Target, large ribosomal subunit protein uL18 from Verrucomicrobiota: MKLSKKKELSQKRRWRIRKKVNGTGDRPRVCVRFTNKNIHAQCIDDEKSHTLLGIATTHSDYKDILPNVGGAEKFGSAFGSKIKGAGVSSIVFDRAGRKYHGCVKAFADALRKEGLQF

Starting nanobody, numbered sequentially along the chain: DVQLQESGGGLVQAGGSLRLSCAASGSSLSSQPMGWWRQAPGKEREFVARIAGPDNIYLADSVKGRFTISIDSAENTLALQMNRLKPEDTAVYYCFAIGVGLYWGQGTQVTVSS

A model of the two together, with the target as the first chain:
Amino acid sequence: MKLSKKKELSQKRRWRIRKKVNGTGDRPRVCVRFTNKNIHAQCIDDEKSHTLLGIATTHSDYKDILPNVGGAEKFGSAFGSKIKGAGVSSIVFDRAGRKYHGCVKAFADALRKEGLQF
Amino acid sequence: DVQLQESGGGLVQAGGSLRLSCAASGSSLSSQPMGWWRQAPGKEREFVARIAGPDNIYLADSVKGRFTISIDSAENTLALQMNRLKPEDTAVYYCFAIGVGLYWGQGTQVTVSS
């Protein structure tokens, strides 16, 4: 009972956070995740539950990009270019509750340098 | 490598219709965004439409209600049906697709005469 309740509350917190940051087709949600070895990024239309674009450093085209500030800048520039090419000029940036500094900031700054508004 | 080839452009009178096609070869792109951009003489490229799945269609405000975008997955082709054309729609229309990279066609000219 106690363990099951704790799991349920944790799931509801994650659900609530996601609901606060919603992307649309005209202004999709961009999120980024840094692991020990990799960077993953997605551009999402939450209204249609659809990922417009996704890239990760696990892909051969991005394998030499490290999950550090320099890598976040490079990865953000690459992803921003793809987003702009798909006809998107404005996004909602989702830092998933993380503080806006370090790698997340470098990624976001690179998106802005590519011309995305948020 | 994905290769994109546009067709269906031409000269048409205002109020008329054209259907553009974009044939894709190389890799399958059925799960990735495809669409159209256009560039009028002396202007920057302008987004027209994209499709990222059967229920994921986006049209620029300037073409809503007049243009329709679709994919024929059996033919691996993208189509743009353009109705009630205006002189302002005169441009080179470029097909794009997003896969591993961002891929562009060479463009097809659409000219709408008054």
């Amino acid at each position: 009972m106690k363990l099951s309740k704790k799991k349920e509350l944790s799931q509801k917190r994650r659900w609530r956070i996601r609901k606060k940051v919603n992307g649309t087709g005209d202004r999709p949600r961009v999120c980024v995740r840094f692991t020990n070895k990799n960077i993953h990024a997605q551009c999402i239309d939450d209204e249609k539950s659809h990922t417009l674009l996704g890239i990760a450093t696990t892909h051969s085209d991005y394998k030499d990009i490290l999950p550090n500030v320099g890598g976040a800048e490079k990865f953000g520039s690459a992803f921003g270019s793809k987003i702009k090419g798909a006809g998107v000029s404005s996004i909602v940036f989702d830092r998933a509750g993380r503080k806006y500094h370090g790698c997340v900031k470098a990624f976001a700054d690179a998106l802005r340098k590519e011309g995305l508004q948020f | 490598d994905v290769q994109l080839q546009e067709s269906g452009g031409g000269l048409v009178q205002a109020g008329g219709s054209l259907r553009l096609s974009c044939a894709a070869s190389g890799s399958s792109l059925s799960s990735q965004p495809m669409g159209w951009w256009r560039q009028a003489p002396g202007k920057e490229r302008e987004f027209v439409a994209r499709i990222a799945g059967p229920d994921n269609i986006y049209l620029a405000d300037s073409v809503k209600g007049r243009f329709t975008i679709s994919i024929d997955s059996a033919e691996n082709t993208l189509a743009l049906q353009m109705n009630r054309l205006k002189p302002e729609d005169t441009a080179v229309y470029y097909c794009f697709a997003i896969g591993v990279g961002l891929y562009w066609g060479q463009g097809t000219q659409v000219t709408v005469s008054s």

All structures and binding effects described here were computed, and none was measured.

## Variant 1

Predicted affinity following R to F at position 50 and D to Y at position 55 turned out far lower. In the binder's CDR2, R50 had hydrogen-bonded to the backbone of target G25 and A86, whereas D55 only grazed target K48. The variant could not be placed reliably, plausibly because phenylalanine cannot donate arginine's hydrogen bonds.

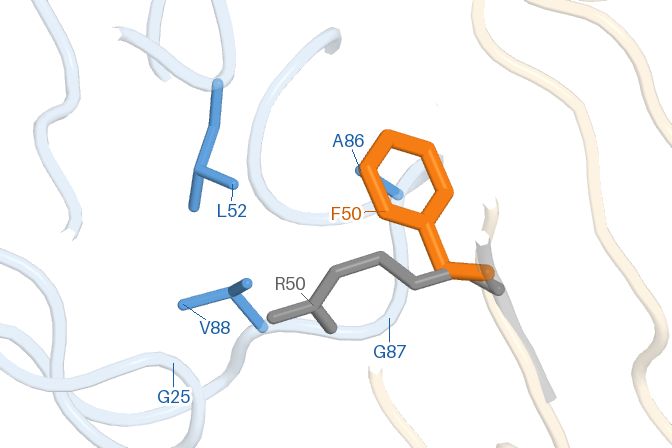
R to F at position 50 near target G25, L52 and A86, with the old side chain gray, the new one orange and target residues blue. Here and below, any dashes link polar atoms that lie close in one sampled model; the text follows the consensus of the predictions, so the two can differ.

## Variant 2

With P to V at position 33 and G to S at position 53, modelled engagement of the target intensified. V33 in CDR1 kept proline's contacts with target L52 and L53, and S53 brushed target H50. Binder Q32 newly met target L53 and hydrogen-bonded to the G54 backbone, suggesting that CDR1 had settled better against this strand. This became the working design.

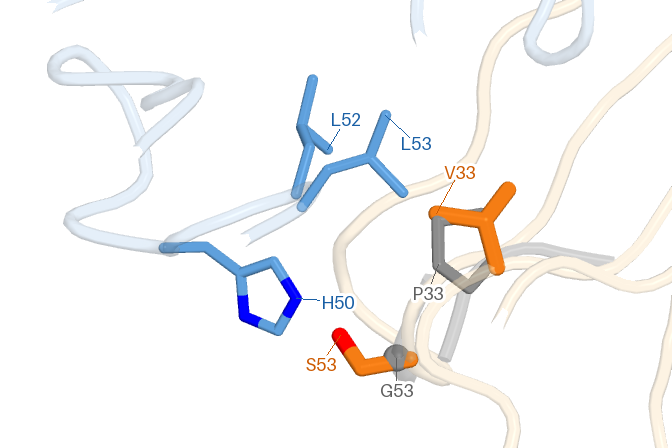
P to V at position 33 and G to S at position 53, with target H50, L52 and L53.

## Variant 3

There was reason to expect that I to Y at position 57 and I to W at position 98 made binding much weaker. Binder I57 had been peripheral, but I98 in CDR3 had nestled against target L53, K82 and A86. No dependable complex emerged, perhaps because tryptophan did not fit that space.

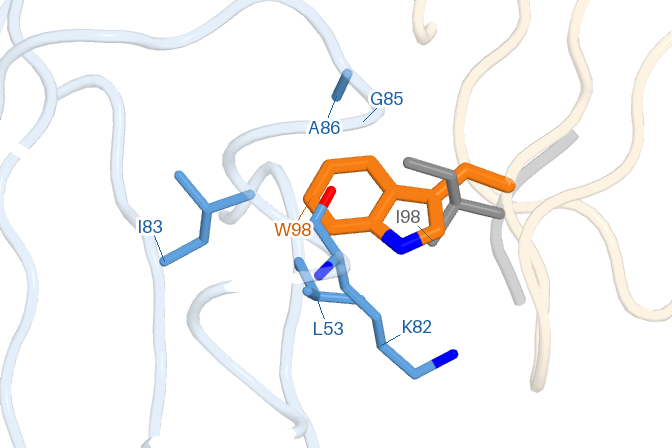
I to W at position 98, with target L53, K82 and A86.

## Variant 4

Carrying D to N at position 55, N to I at position 56 and G to P at position 101, the binder formed a far weaker predicted interaction than the working design. Hydrogen bonds from position 55 to target K48 and from position 56 to target D45 disappeared, although I56 still lay against K48 and H50. P101, like glycine, only skimmed target K82. Binder Q32 and V33 also lost target L53, so the disturbance apparently spread to CDR1.

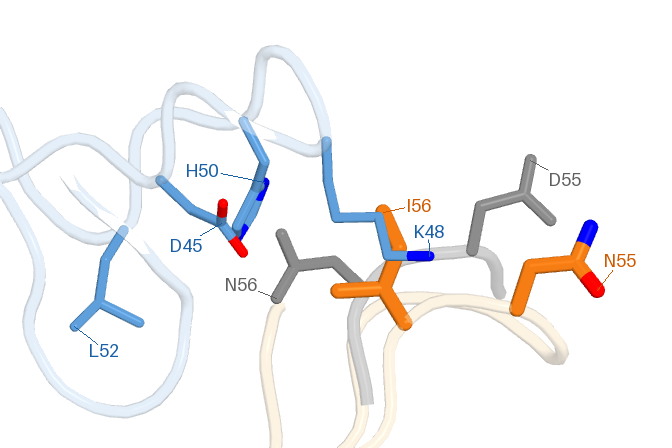
N to I at position 56 and D to N at position 55, with target D45, K48 and H50.

## Variant 5

Together, F to S at position 96 and V to W at position 100 were predicted to reduce affinity. Serine gave up the ring's contacts with target G85 and A86. W100 reached target I55 but lost the D61 contact and the backbone hydrogen bond to Y62, and binder Q32 disengaged. The larger side chain seemingly did not offset these losses.

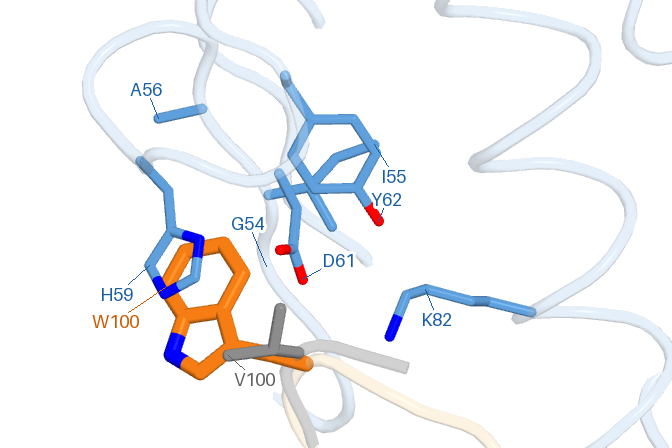
V to W at position 100, with target I55, H59, D61 and Y62.

## Variant 6

Carrying R to N at position 50 and S to G at position 53, the binder was greatly impaired in computed binding. No credible binding arrangement was found. Since the starting design had tolerated G53, the likelier cause was that asparagine, although polar, was too short to bridge target G25 and A86.

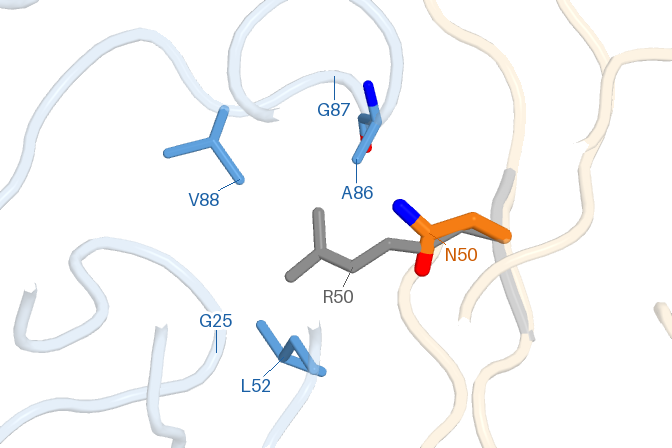
R to N at position 50, overlaid on the working design's pose, with target G25, L52 and A86.

## Variant 7

Predicted affinity following I to Y at position 98 and V to Q at position 100 fell sharply. Binder V100 had rested against target H59 and D61, with backbone hydrogen bonds to Y62 and K82. The new complex was too uncertain to read, although a ring at position 98 may again have fitted poorly beside target L53 and A86.

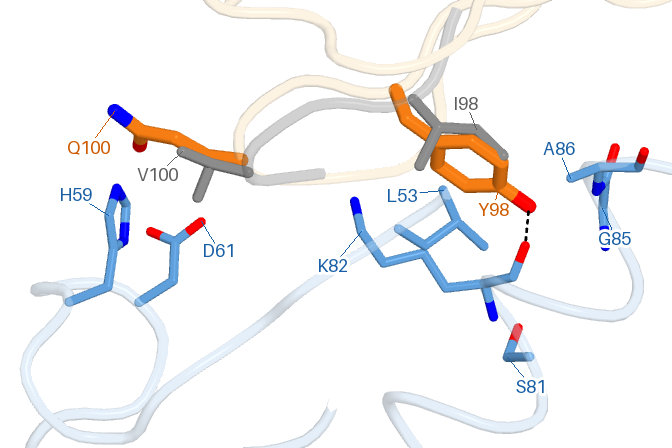
I to Y at position 98 and V to Q at position 100, with target L53, H59, D61 and A86.

## Variant 8

With I to F at position 57 and Y to G at position 58, modelled engagement persisted essentially unchanged. Binder Y58 had lain against target G25 and D26 and hydrogen-bonded to D26, whereas neither new residue held a lasting contact. The tyrosine therefore looked dispensable here, but the edits were not kept.

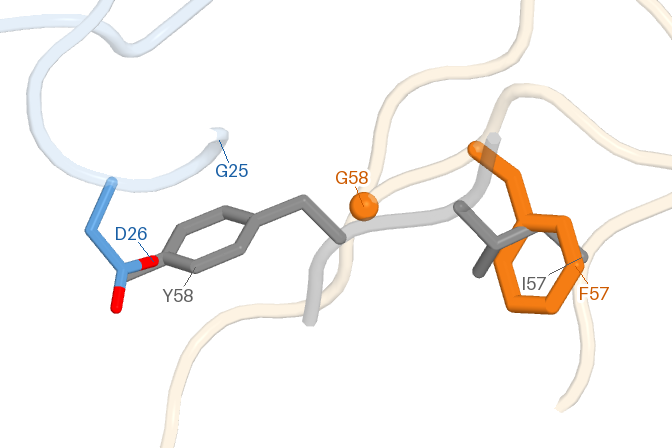
Y to G at position 58 and I to F at position 57, with target G25 and D26.

## Variant 9

R to H at position 50, I to L at position 98 and G to A at position 99 were expected to make binding much weaker. The variant had no trustworthy placement. Histidine lacks arginine's reach, leucine branches differently from isoleucine, and alanine may have strained the backbone that hydrogen-bonded to target K82. Any of these could have contributed.

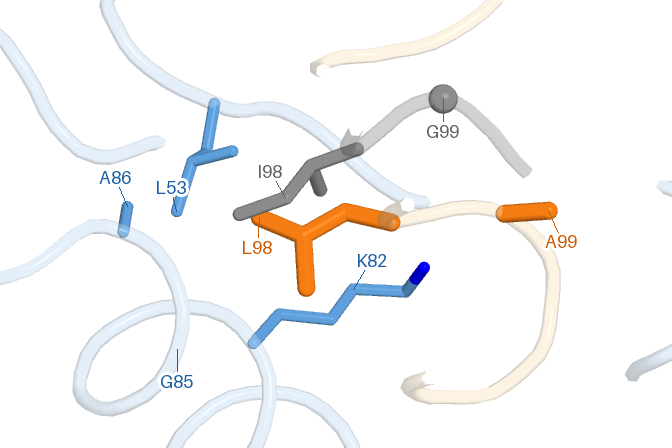
I to L at position 98 and G to A at position 99, with target L53, K82 and A86.

## Variant 10

Carrying S to M at position 31, I to T at position 57 and L to I at position 102, the binder formed a stronger predicted interaction than the working design. Position 31 stayed clear of the target, while T57 gained a backbone hydrogen bond to target K48. Where leucine had only grazed the target helix, I102 sat against S81 and K82, suggesting a better fit for its branching. All three edits were carried forward.

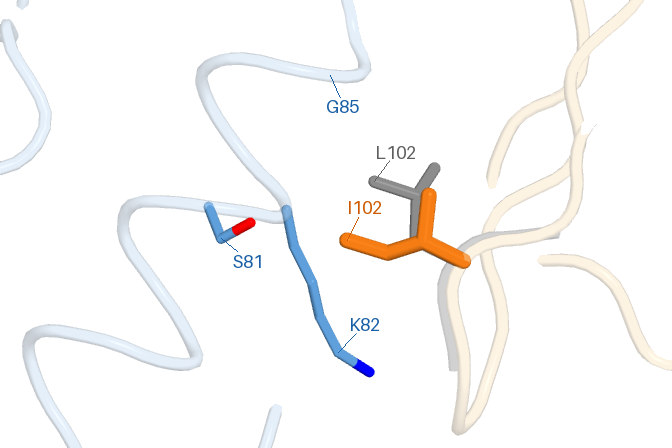
L to I at position 102, with target S81, K82 and G85.

## Variant 11

The combination of V to F at position 33, A to I at position 52 and T to Q at position 57 greatly reduced predicted affinity. F33 traded target L52 for A86, binder I52 met target L52, and Q57 lost the hydrogen bond to K48. Binder R50, Y58 and I102 each lost a contact too, as though the added bulk had displaced the binder.

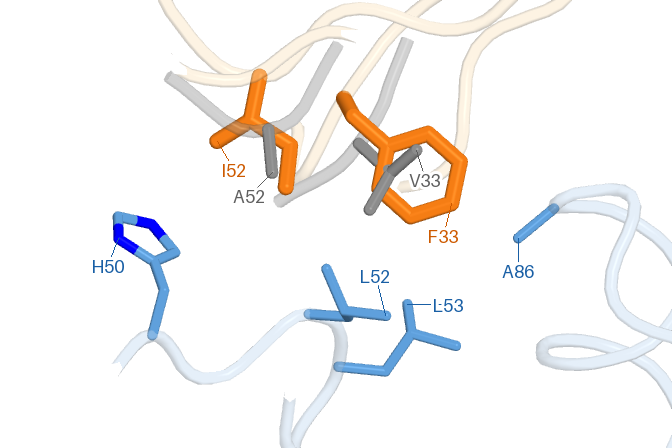
V to F at position 33 and A to I at position 52, with target H50, L52, L53 and A86.

## Variant 12

Carrying A to S at position 52 and N to I at position 56, the binder was improved in computed binding. Alanine had hardly reached target H50, whereas S52 lay against it and formed a hydrogen bond, as suits a small hydroxyl beside histidine. I56 kept the contacts with target K48 and H50, and binder R50 regained target L52. I56 was thus unlikely to explain variant 4 by itself. Both edits entered the working design.

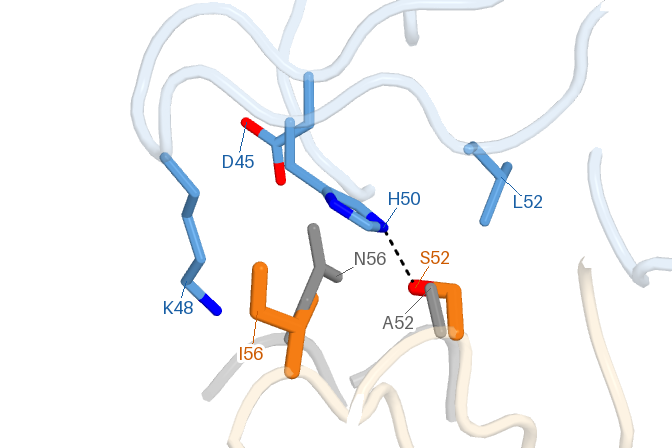
N to I at position 56 and A to S at position 52, with target K48, H50 and L52.

## Variant 13

Predicted affinity following R to S at position 50 and F to V at position 96 was lower. S50 lost the hydrogen bonds to target G25 and A86, and V96 scarcely reached target G85. Binder V33 and Y58 changed partners and T57 re-formed a hydrogen bond to target K48, but this apparently did not compensate for shortening both side chains.

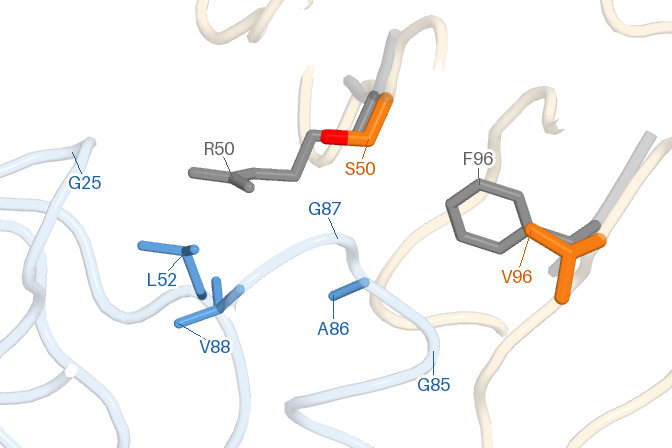
R to S at position 50 and F to V at position 96, with target G25, G85 and A86.

## Variant 14

With V to P at position 33 and S to M at position 52, modelled engagement waned steeply. M52 contacted target H50 and L52 but lacked serine's hydrogen bond. P33 lost target L52, and binder Q32 lost the contacts gained in variant 2. This was consistent with valine helping to position CDR1, although methionine could also have shifted the binder.

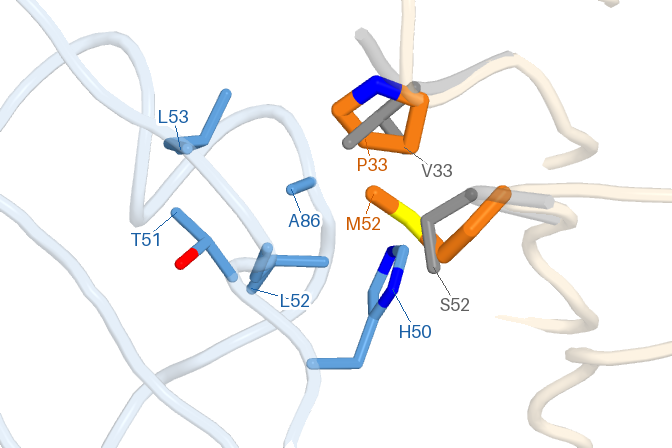
V to P at position 33 and S to M at position 52, with target H50, L52 and L53.

## Variant 15

S to D at position 53, F to K at position 96 and I to Y at position 102 were expected to weaken binding greatly. D53 remained marginal, K96 hydrogen-bonded to the backbone of target G85, and Y102 to target S81 and K82. However, binder W37 lost its hydrogen bond to G85, and F47 and R50 no longer lay against A86. The new polar contacts probably came at the expense of close packing around the helix end.

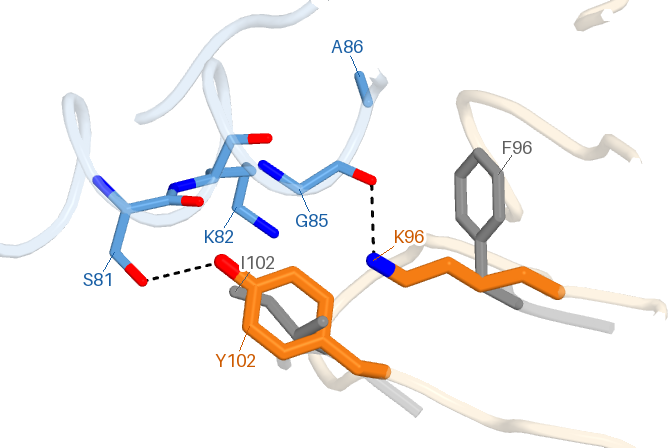
I to Y at position 102 and F to K at position 96, with target S81, K82, G85 and A86.

## Variant 16

Carrying M to A at position 31 and V to D at position 100, the binder roughly matched the working design in predicted binding. A31 formed backbone hydrogen bonds with target K2 and S4. D100 hydrogen-bonded to target H59, but lost the bond to Y62 and placed a negative charge near D61. Gains and losses may have cancelled, and neither edit was kept.

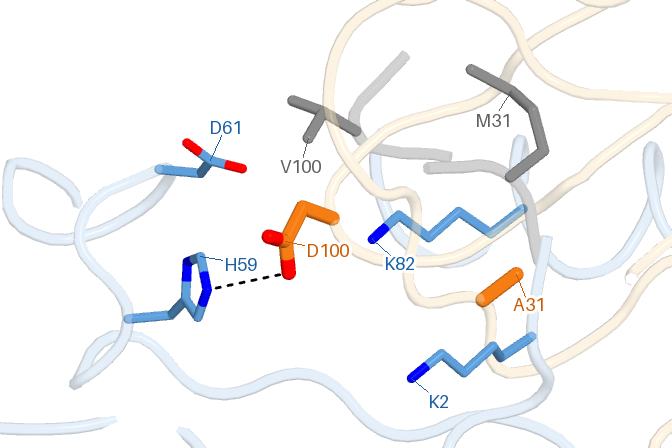
V to D at position 100 and M to A at position 31, with target K2, H59 and D61.

## Final design and target preferences

The best design, variant 12, carried M31, V33, S52, S53, I56, T57 and I102. Its interface was modelled with confidence, and its predicted binding far exceeded that of the starting nanobody.

Final sequence: DVQLQESGGGLVQAGGSLRLSCAASGSSLSMQVMGWWRQAPGKEREFVARISSPDITYLADSVKGRFTISIDSAENTLALQMNRLKPEDTAVYYCFAIGVGIYWGQGTQVTVSS

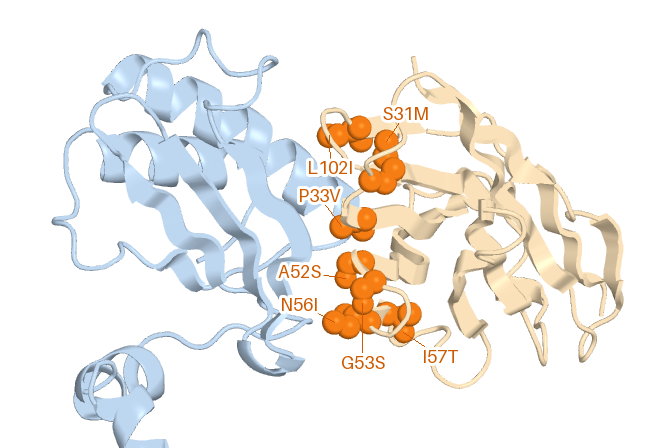
The whole final complex, with the target pale blue, the binder pale orange and side chains that differ from the start as orange spheres.

Because edits always came in groups, preferences at single positions remain inferences. The predictions favored enclosing the target's helix end, G85 to G87, with binder W37, F47, F96 and I98, while the long donor side chain of R50 bridged the target backbone at G25 and A86.

Along the target's H50 to G54 stretch, they favored hydrogen bonding from Q32, compact hydrophobic V33 and a small hydroxyl at binder position 52, with I56 accommodated nearby. Around target K82, they favored the backbone hydrogen bonds of G99 and V100 and the branched side chain of I102. Binder positions 31, 58 and 100 appeared more tolerant.

The predictions argued against replacing R50, F96 or I98 and against bulky residues at binder positions 33 and 52. They also disfavored extra hydrogen bonds obtained at the cost of the fit around target G85 and A86.